# Reading side-chain swaps in a minibinder against a mite thioredoxin domain

The starting design is a helical, 86-residue minibinder that rests its third and fourth helices against the target, a thioredoxin domain-containing protein from Acariformes. All structures and binding effects here come from computation, and none has been tested by experiment.

Target: MSINRLAVNSRKVFVLNSRLNAIKWRTICTTNSLKDIFKIQDENDFKDKVLNNKNVVIVDFHATWCGPCKLLKPRLETIIGANSGKGLDLAEVDVDENETIASQYQVTSVPTVFAMSGGKIVDQFIGLKDEDQLRAFVGKALKE

Starting design: NNKIKKKIIKILKKLKKEFKRAIKKKGGNEKIIKKYAYSIYKKLKKYYKDDREIRKLVKYLEKFVKKGKYQRALIILTYLIQLVEA

A model of the two together, with the target as the first chain:
Amino acid sequence: MSINRLAVNSRKVFVLNSRLNAIKWRTICTTNSLKDIFKIQDENDFKDKVLNNKNVVIVDFHATWCGPCKLLKPRLETIIGANSGKGLDLAEVDVDENETIASQYQVTSVPTVFAMSGGKIVDQFIGLKDEDQLRAFVGKALKE
Amino acid sequence: NNKIKKKIIKILKKLKKEFKRAIKKKGGNEKIIKKYAYSIYKKLKKYYKDDREIRKLVKYLEKFVKKGKYQRALIILTYLIQLVEA
């Protein structure tokens, strides 16, 4: 358990804080090409990867106990992957790990999804959407 | 059946208002919150005992209310209302 913290070979630095820079890798994880998808760790991470991001950022507020969230996440990841290189990123915000961010944006239900551009919310929805609905949501946000 | 469902939804919505009040004022009437929460735990455990998802959410709700984590409790409660209304 604690070994994961020290022996993490994530090639992607999704983290972290003051820990050893050696913690930022994964073995041969091809998800390294998923630099368009961020798991938000804290408020500073959100500022850097969402608020100060020049791309359109889809922000998915979710929780591990939320059934619809578990169905939505892979659909969003598929849409992001299909739009690689088009100025589109995904930020995943676990509301239990990021209570302050969830409160700041007045998130009272999960899943809640924002489309953010220039640090501002330009569109949003609550609840589960199918892939066609997500493509429309993302397409609209990219035309902003 | 529908009568019980409506009663459960009514208590859930009252508790939701108390959570919102507690979040806005940095704390609320803890006694009132625990009274409504306890009432709803009993009803959900009795009438939805075979619903694995609702039972799991009740456990999370109990945990967060006990710790005074009303923002997270509110999110769970909102989801519970949706499940019961469906």
């Amino acid at each position: 358990m604690s070994i994961n913290r020290l022996a993490v070979n994530s090639r992607k630095v999704f983290v972290l804080n003051s820990r050893l820079n050696a913690i930022k890798w994964r073995t041969i994880c091809t998800t390294n090409s998923l630099k368009d998808i961020f798991k938000i760790q804290d408020e500073n991470d959100f500022k850097d990867k969402v608020l100060n991001n020049k791309n359109v950022v889809i922000v998915d507020f979710h929780a591990t106990w939320c059934g619809p969230c578990k169905l939505l996440k892979p659909r969003l990841e598929t849409i992001i992957g299909a739009n690689s290189g088009k100025g589109l990123d995904l930020a995943e915000v676990d509301v239990d790990e990021n209570e302050t961010i969830a409160s700041q944006y007045q998130v009272t239900s999960v899943p809640t999804v924002f489309a953010m551009s220039g640090g501002k919310i330009v569109d949003q929805f609550i609840g589960l959407k199918d892939e066609d609905q997500l493509r429309a949501f993302v397409g609209k946000a990219l035309k902003e | 059946n529908n009568k019980i469902k409506k009663k459960i939804i009514k208590i859930l919505k009252k508790l939701k208002k108390e959570f919102k009040r507690a979040i806005k004022k940095k704390g609320g009437n803890e006694k009132i919150i625990k009274k409504y929460a306890y009432s709803i735990y009993k009803k959900l455990k009795k009438y939805y005992k075979d619903d694995r998802e609702i039972r799991k959410l009740v456990k999370y709700l109990e945990k967060f209310v006990k710790k005074g984590k009303y923002q997270r409790a509110l999110i769970i409660l909102t989801y519970l209302i949706q499940l019961v209304e469906a």

Binder L57 and Y60, on helix 3, lie against target W65, as do I75, I76 and Y79 on helix 4. The fourth helix also runs along the target's V107–V110 loop and meets its acidic D96 and E99. Every swap is made in the binder, and each design is compared with the running best.

## 1. What do N2S and R72L do to the starting design?

The design is predicted to bind better and becomes the running best. On helix 4, R72 has a salt bridge to target E99 and a hydrogen bond to the D96 backbone. Leucine gives up both but still lies against these residues and adds V95, so nonpolar packing may be worth more here. Position 2 makes no lasting contact.

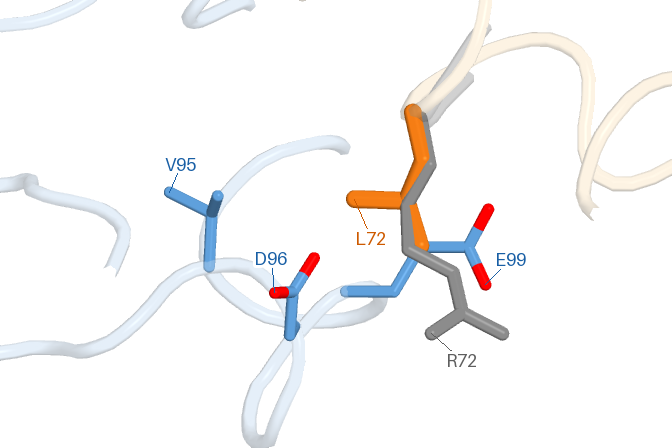
R72L near target V95, D96 and E99, with the old side chain gray, the new one orange and target residues blue. These views use one predicted model apiece and draw its polar contacts as dashes; the text counts only contacts that most of the models share.

## 2. How do L57I and Y79F compare?

Predicted binding is about the same, so neither swap is kept. Isoleucine, like leucine, touches target W65. On helix 4, phenylalanine lacks the hydroxyl to bond with the target's G67 backbone, but it keeps C66 and P68 and reaches W65, which may compensate.

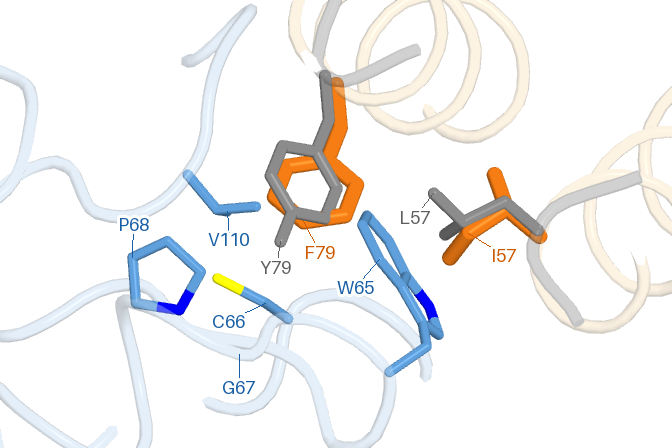
Y79F and L57I beside target W65, C66, G67 and P68.

## 3. What follows from L57M and Q71E?

This design underperforms badly in silico and cannot be placed reliably on the target. Q71, early in helix 4, touches target E99 and S103 and hydrogen-bonds to the V107 backbone. Glutamate cannot donate such a bond and might be repelled by E99, though methionine could also disturb the contact with target W65.

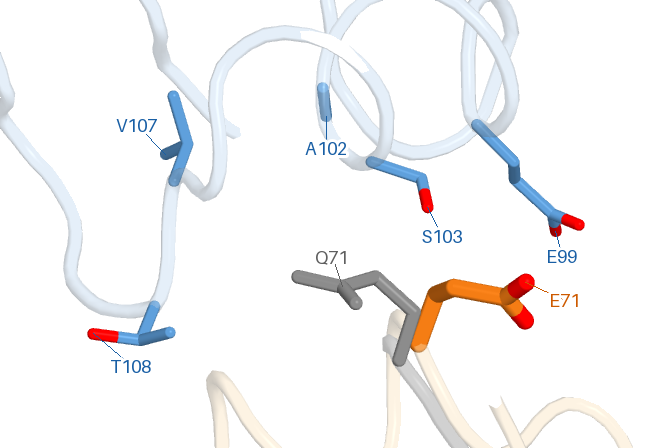
Q71E among target E99, S103 and V107.

## 4. How does the design fare with Y60R and T78N?

It outperforms the running best in silico, and both swaps carry forward. Arginine keeps tyrosine's contact with target W65 and adds a salt bridge to D96, while N78 preserves threonine's hydrogen bond to the target's T108 backbone. The new charge pair is a plausible cause, although the swaps are not separated.

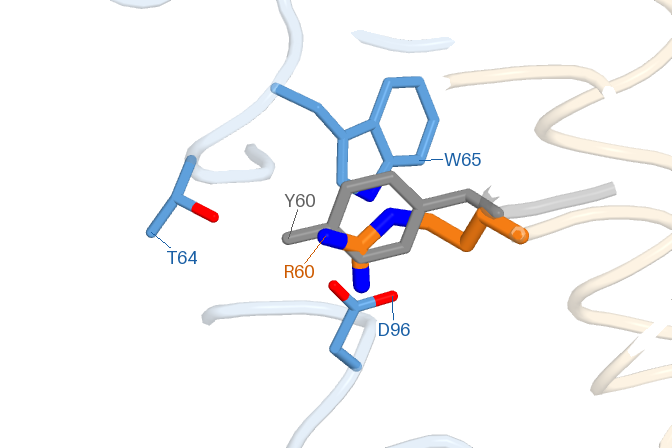
Y60R beside target W65 and D96.

## 5. What happens with R60H and K69H?

They are predicted to destabilize the complex greatly. H60 still touches target W65 but loses the D96 salt bridge. In the loop before helix 4, H69 only grazes target E99, which lysine lay against. Short, mostly neutral histidines probably suit this acidic patch poorly.

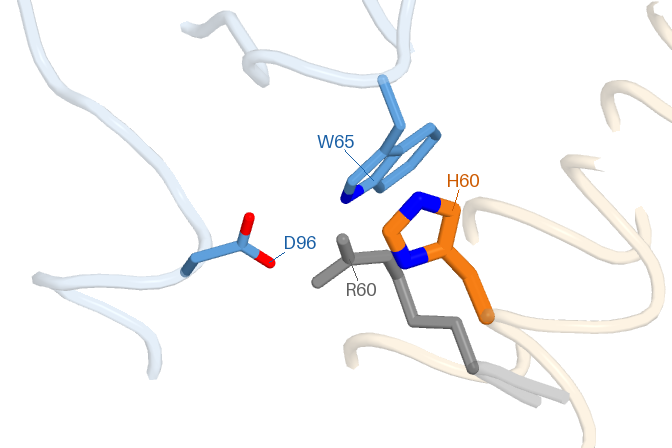
R60H beside target W65 and D96.

## 6. What comes of E53S, R60Q, Y79G and Q82N?

The design is predicted to bind far worse, with no dependable placement. Glutamine removes the charge paired with target D96, and glycine removes the ring covering target W65, C66 and P68. These losses likely outweigh the swaps at binder E53 and Q82, which only brush the target.

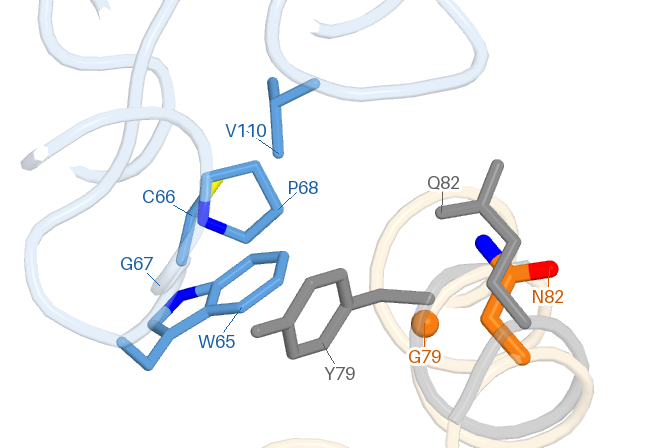
Y79G and Q82N near target W65, C66, P68 and V110.

## 7. What is the effect of L57M and I75W?

The pair is predicted to destabilize the complex severely, leaving its arrangement uncertain. Binder I75 nestles among target W65, V95, V107, T108 and V110, where tryptophan may be too bulky. L57M also appears in design 3, however, and could contribute to both results.

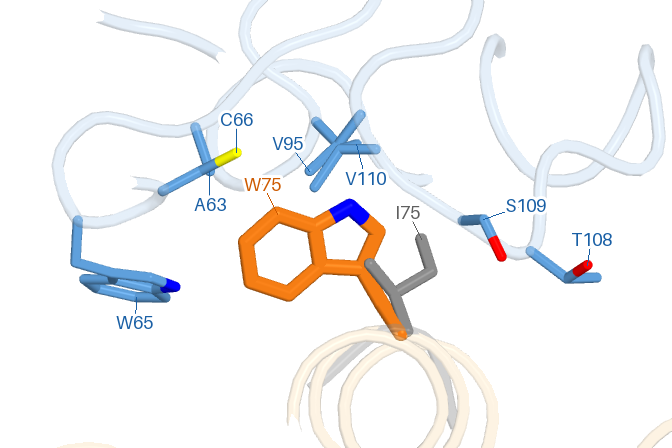
I75W among target W65, V95, T108 and V110.

## 8. Where do K69F and L74F leave the design?

It underperforms by a wide margin in silico, and the model finds no convincing fit. Phenylalanine removes a positive charge beside target E99, while a second ring replaces the helix 4 leucine against target T108. Lost attraction or crowding could be responsible.

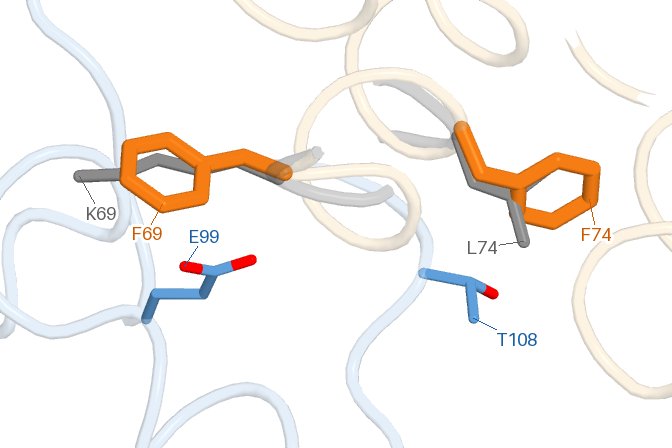
K69F and L74F, laid onto the earlier design's pose, near target E99 and T108.

## 9. What do L57F and L72Y bring?

This design is predicted to bind much worse, and its position on the target is unresolved. Rigid rings replace the leucine touching target W65 and the one against V95, D96 and E99. Either may be hard to accommodate.

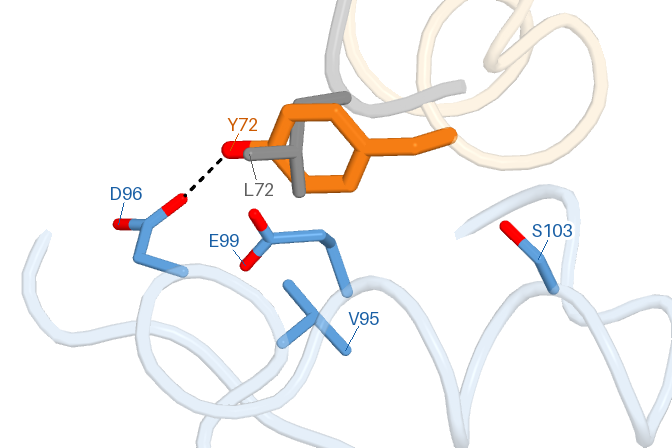
L72Y near target V95, D96 and E99.

## 10. How do E53D and I75M play out?

The design is predicted to bind worse. Methionine keeps most of isoleucine's neighbors but loses target V110, and binder L72 slips off target D96. D53 loses only a faint touch on target W65, so the likelier explanation is that branched isoleucine fits its site better than a flexible chain.

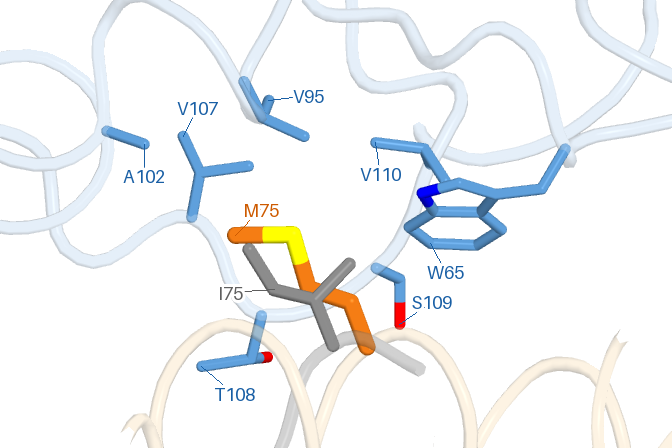
I75M among target W65, V95, V107, T108 and V110.

## 11. What results from R60I, L72F, I76G and N78I?

Together they are predicted to destabilize the complex sharply, and no trustworthy arrangement emerges. The swaps remove the charge facing target D96, put a ring beside V95, strip a side chain from W65 and place a nonpolar one by the T108 backbone. Glycine may also weaken helix 4. No single cause stands out.

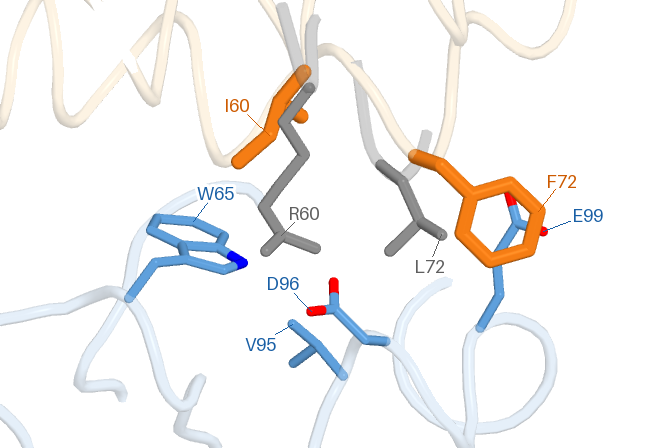
L72F and R60I, laid onto the earlier design's pose, near target W65, V95, D96 and E99.

## 12. What about L57F, K69E, Y70I and L72G?

The design underperforms heavily in silico, without a settled placement. E69 brings negative charge toward target E99, and G72 has no side chain to cover target V95. Both look costly, but their effects cannot be separated from those at binder positions 57, beside target W65, and 70, at the interface's edge.

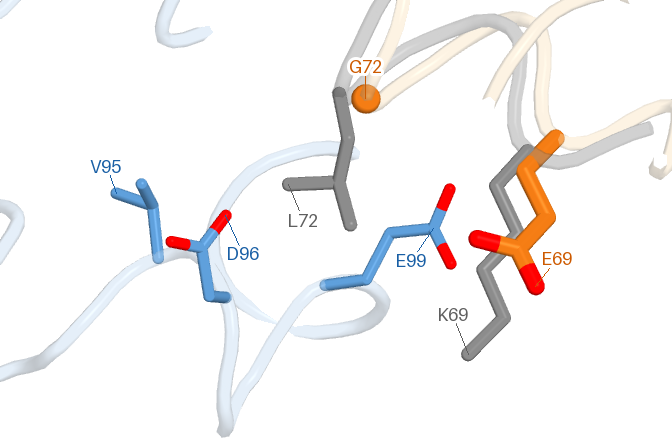
L72G and K69E near target V95, D96 and E99.

## 13. How does the complex respond to R60F and K69R?

These swaps are predicted to destabilize it. R69 gains a salt bridge to target E99 and a bond to the D96 backbone. However, F60 keeps only target W65, and binder Y79 loses its hold on target W65, C66 and G67. The gains apparently fail to offset these losses and the missing D96 salt bridge.

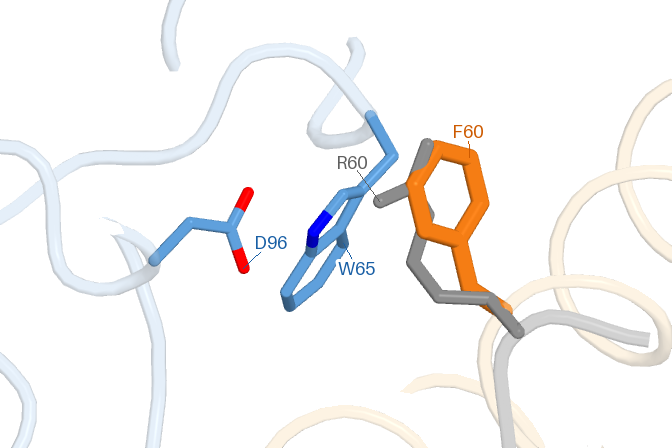
R60F beside target W65 and D96.

## 14. What do R60W and L72K change?

Predicted binding is far worse, and the binder has no reliable position. Tryptophan cannot pair its side chain with the charge of target D96. Lysine could attract target E99, but it sacrifices leucine's nonpolar surface against V95, possibly reversing the gain of design 1.

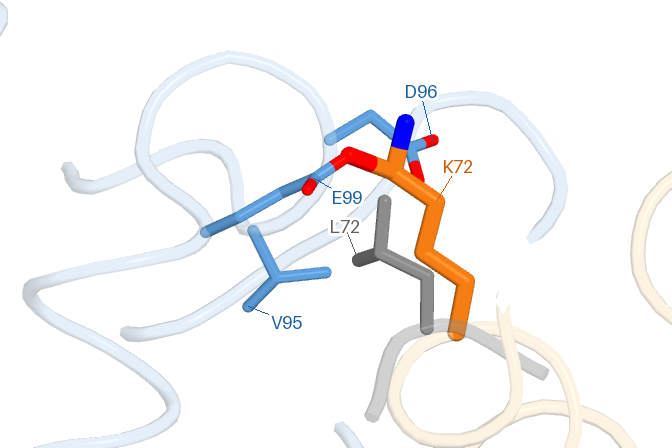
L72K near target V95, D96 and E99.

## 15. What is the outcome of K35R, F64Y and Q71R?

The design is predicted to bind far better and becomes the running best. On helix 3, F64 merely skims target D96, whereas tyrosine's hydroxyl hydrogen-bonds to it. R71 retains glutamine's contacts with target S103 and the V107 backbone and extends to Q106. Either could help, while R35 on helix 2 has no lasting target contact.

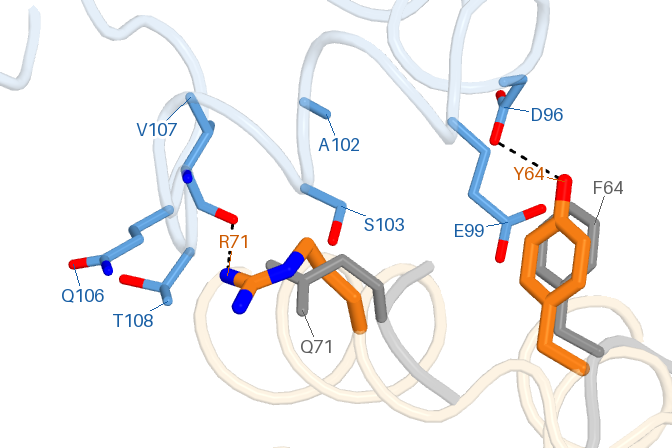
Q71R and F64Y near target D96, S103, Q106 and V107.

## 16. How do I11K, K63R, K69R and R71Q measure up?

The design performs about equally in silico and is not kept. Q71 loses target Q106 but holds the V107 bond, R69 maintains the salt bridge K69 now makes with target E99, and positions 11 and 63 stay off the interface. This hints that Y64 matters more than R71 in design 15, unless R69's added bond to the target's D96 backbone masks a loss.

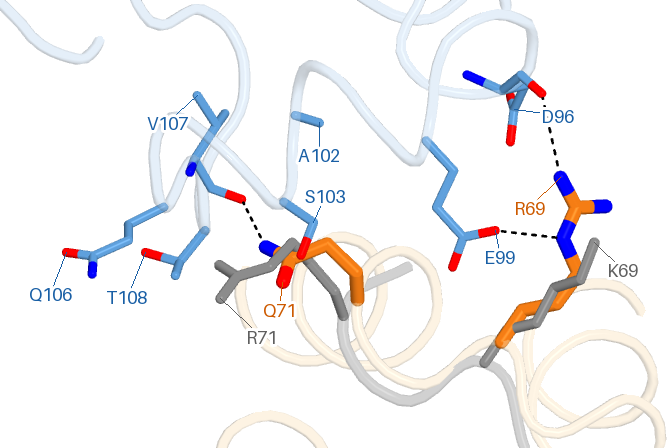
R71Q and K69R near target D96, E99, Q106 and V107.

## 17. What happens with R71L and Y79L?

The design underperforms in silico. L71 touches target A102 and S103, and L79 still meets W65, C66 and P68, but the hydrogen bonds to the V107 and G67 backbones disappear. Design 2 tolerates losing the G67 bond, so the V107 bond or the ring at binder position 79 probably matters more.

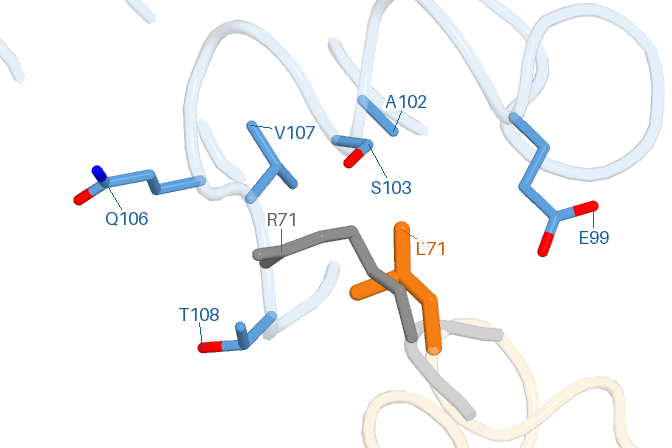
R71L near target A102, S103 and V107.

## 18. What do L57F and R71Y do together?

They are predicted to destabilize the complex. F57 still touches target W65, and Y71 spreads across target E99, A102, S103 and T108 while bonding to V107. Yet binder R60 and K69 lose their salt bridges to target D96 and E99, suggesting that the rings shift the fit at the expense of charge pairing.

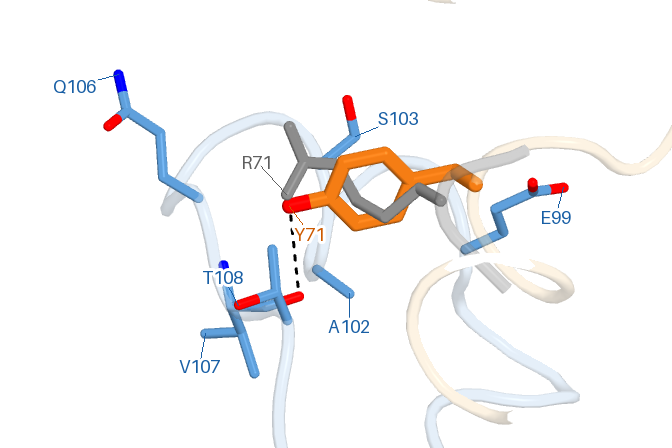
R71Y among target E99, A102, S103, V107 and T108.

## 19. How do I40V, Y41E, E62M and Y70W fare?

The design is predicted to bind better, and all four swaps are kept. These positions on helices 2, 3 and 4 have no lasting target contact before or after, so contacts do not explain the gain.

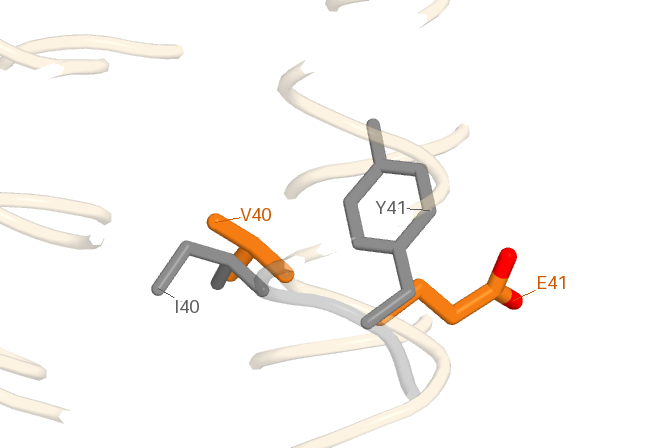
I40V and Y41E, with no target residue close enough to draw.

## What this target wants from a binder

Design 19 is the overall best, combining the swaps of designs 1, 4, 15 and 19. It has a confidently modeled interface and is predicted to bind far better than the start.

Final design: NSKIKKKIIKILKKLKKEFKRAIKKKGGNEKIIKRYAYSVEKKLKKYYKDDREIRKLVKRLMKYVKKGKWRLALIILNYLIQLVEA

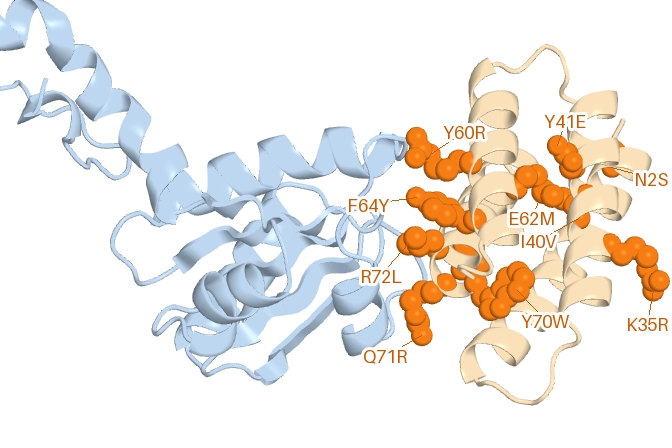
The final complex, with the target pale blue, the binder pale orange and side chains that differ from the start as orange spheres.

The predictions favor a snug nonpolar center: binder L57, I75, I76 and an aromatic residue at 79 around target W65, with L72 against target V95 and L74 against T108. At the acidic patch, they favor binder R60 and Y64 facing target D96, and lysine or arginine at 69 facing E99. Along the target's V107–T108 backbone, they favor hydrogen-bonding side chains, such as arginine or glutamine at binder position 71 and asparagine or threonine at 78.

They disfavor giving up the positive charges at binder positions 60 and 69, putting acids near target E99, adding bulky rings at 57, 72, 74 or 75, and cutting interface side chains to glycine. Because the swaps come in groups, each of these preferences remains an inference.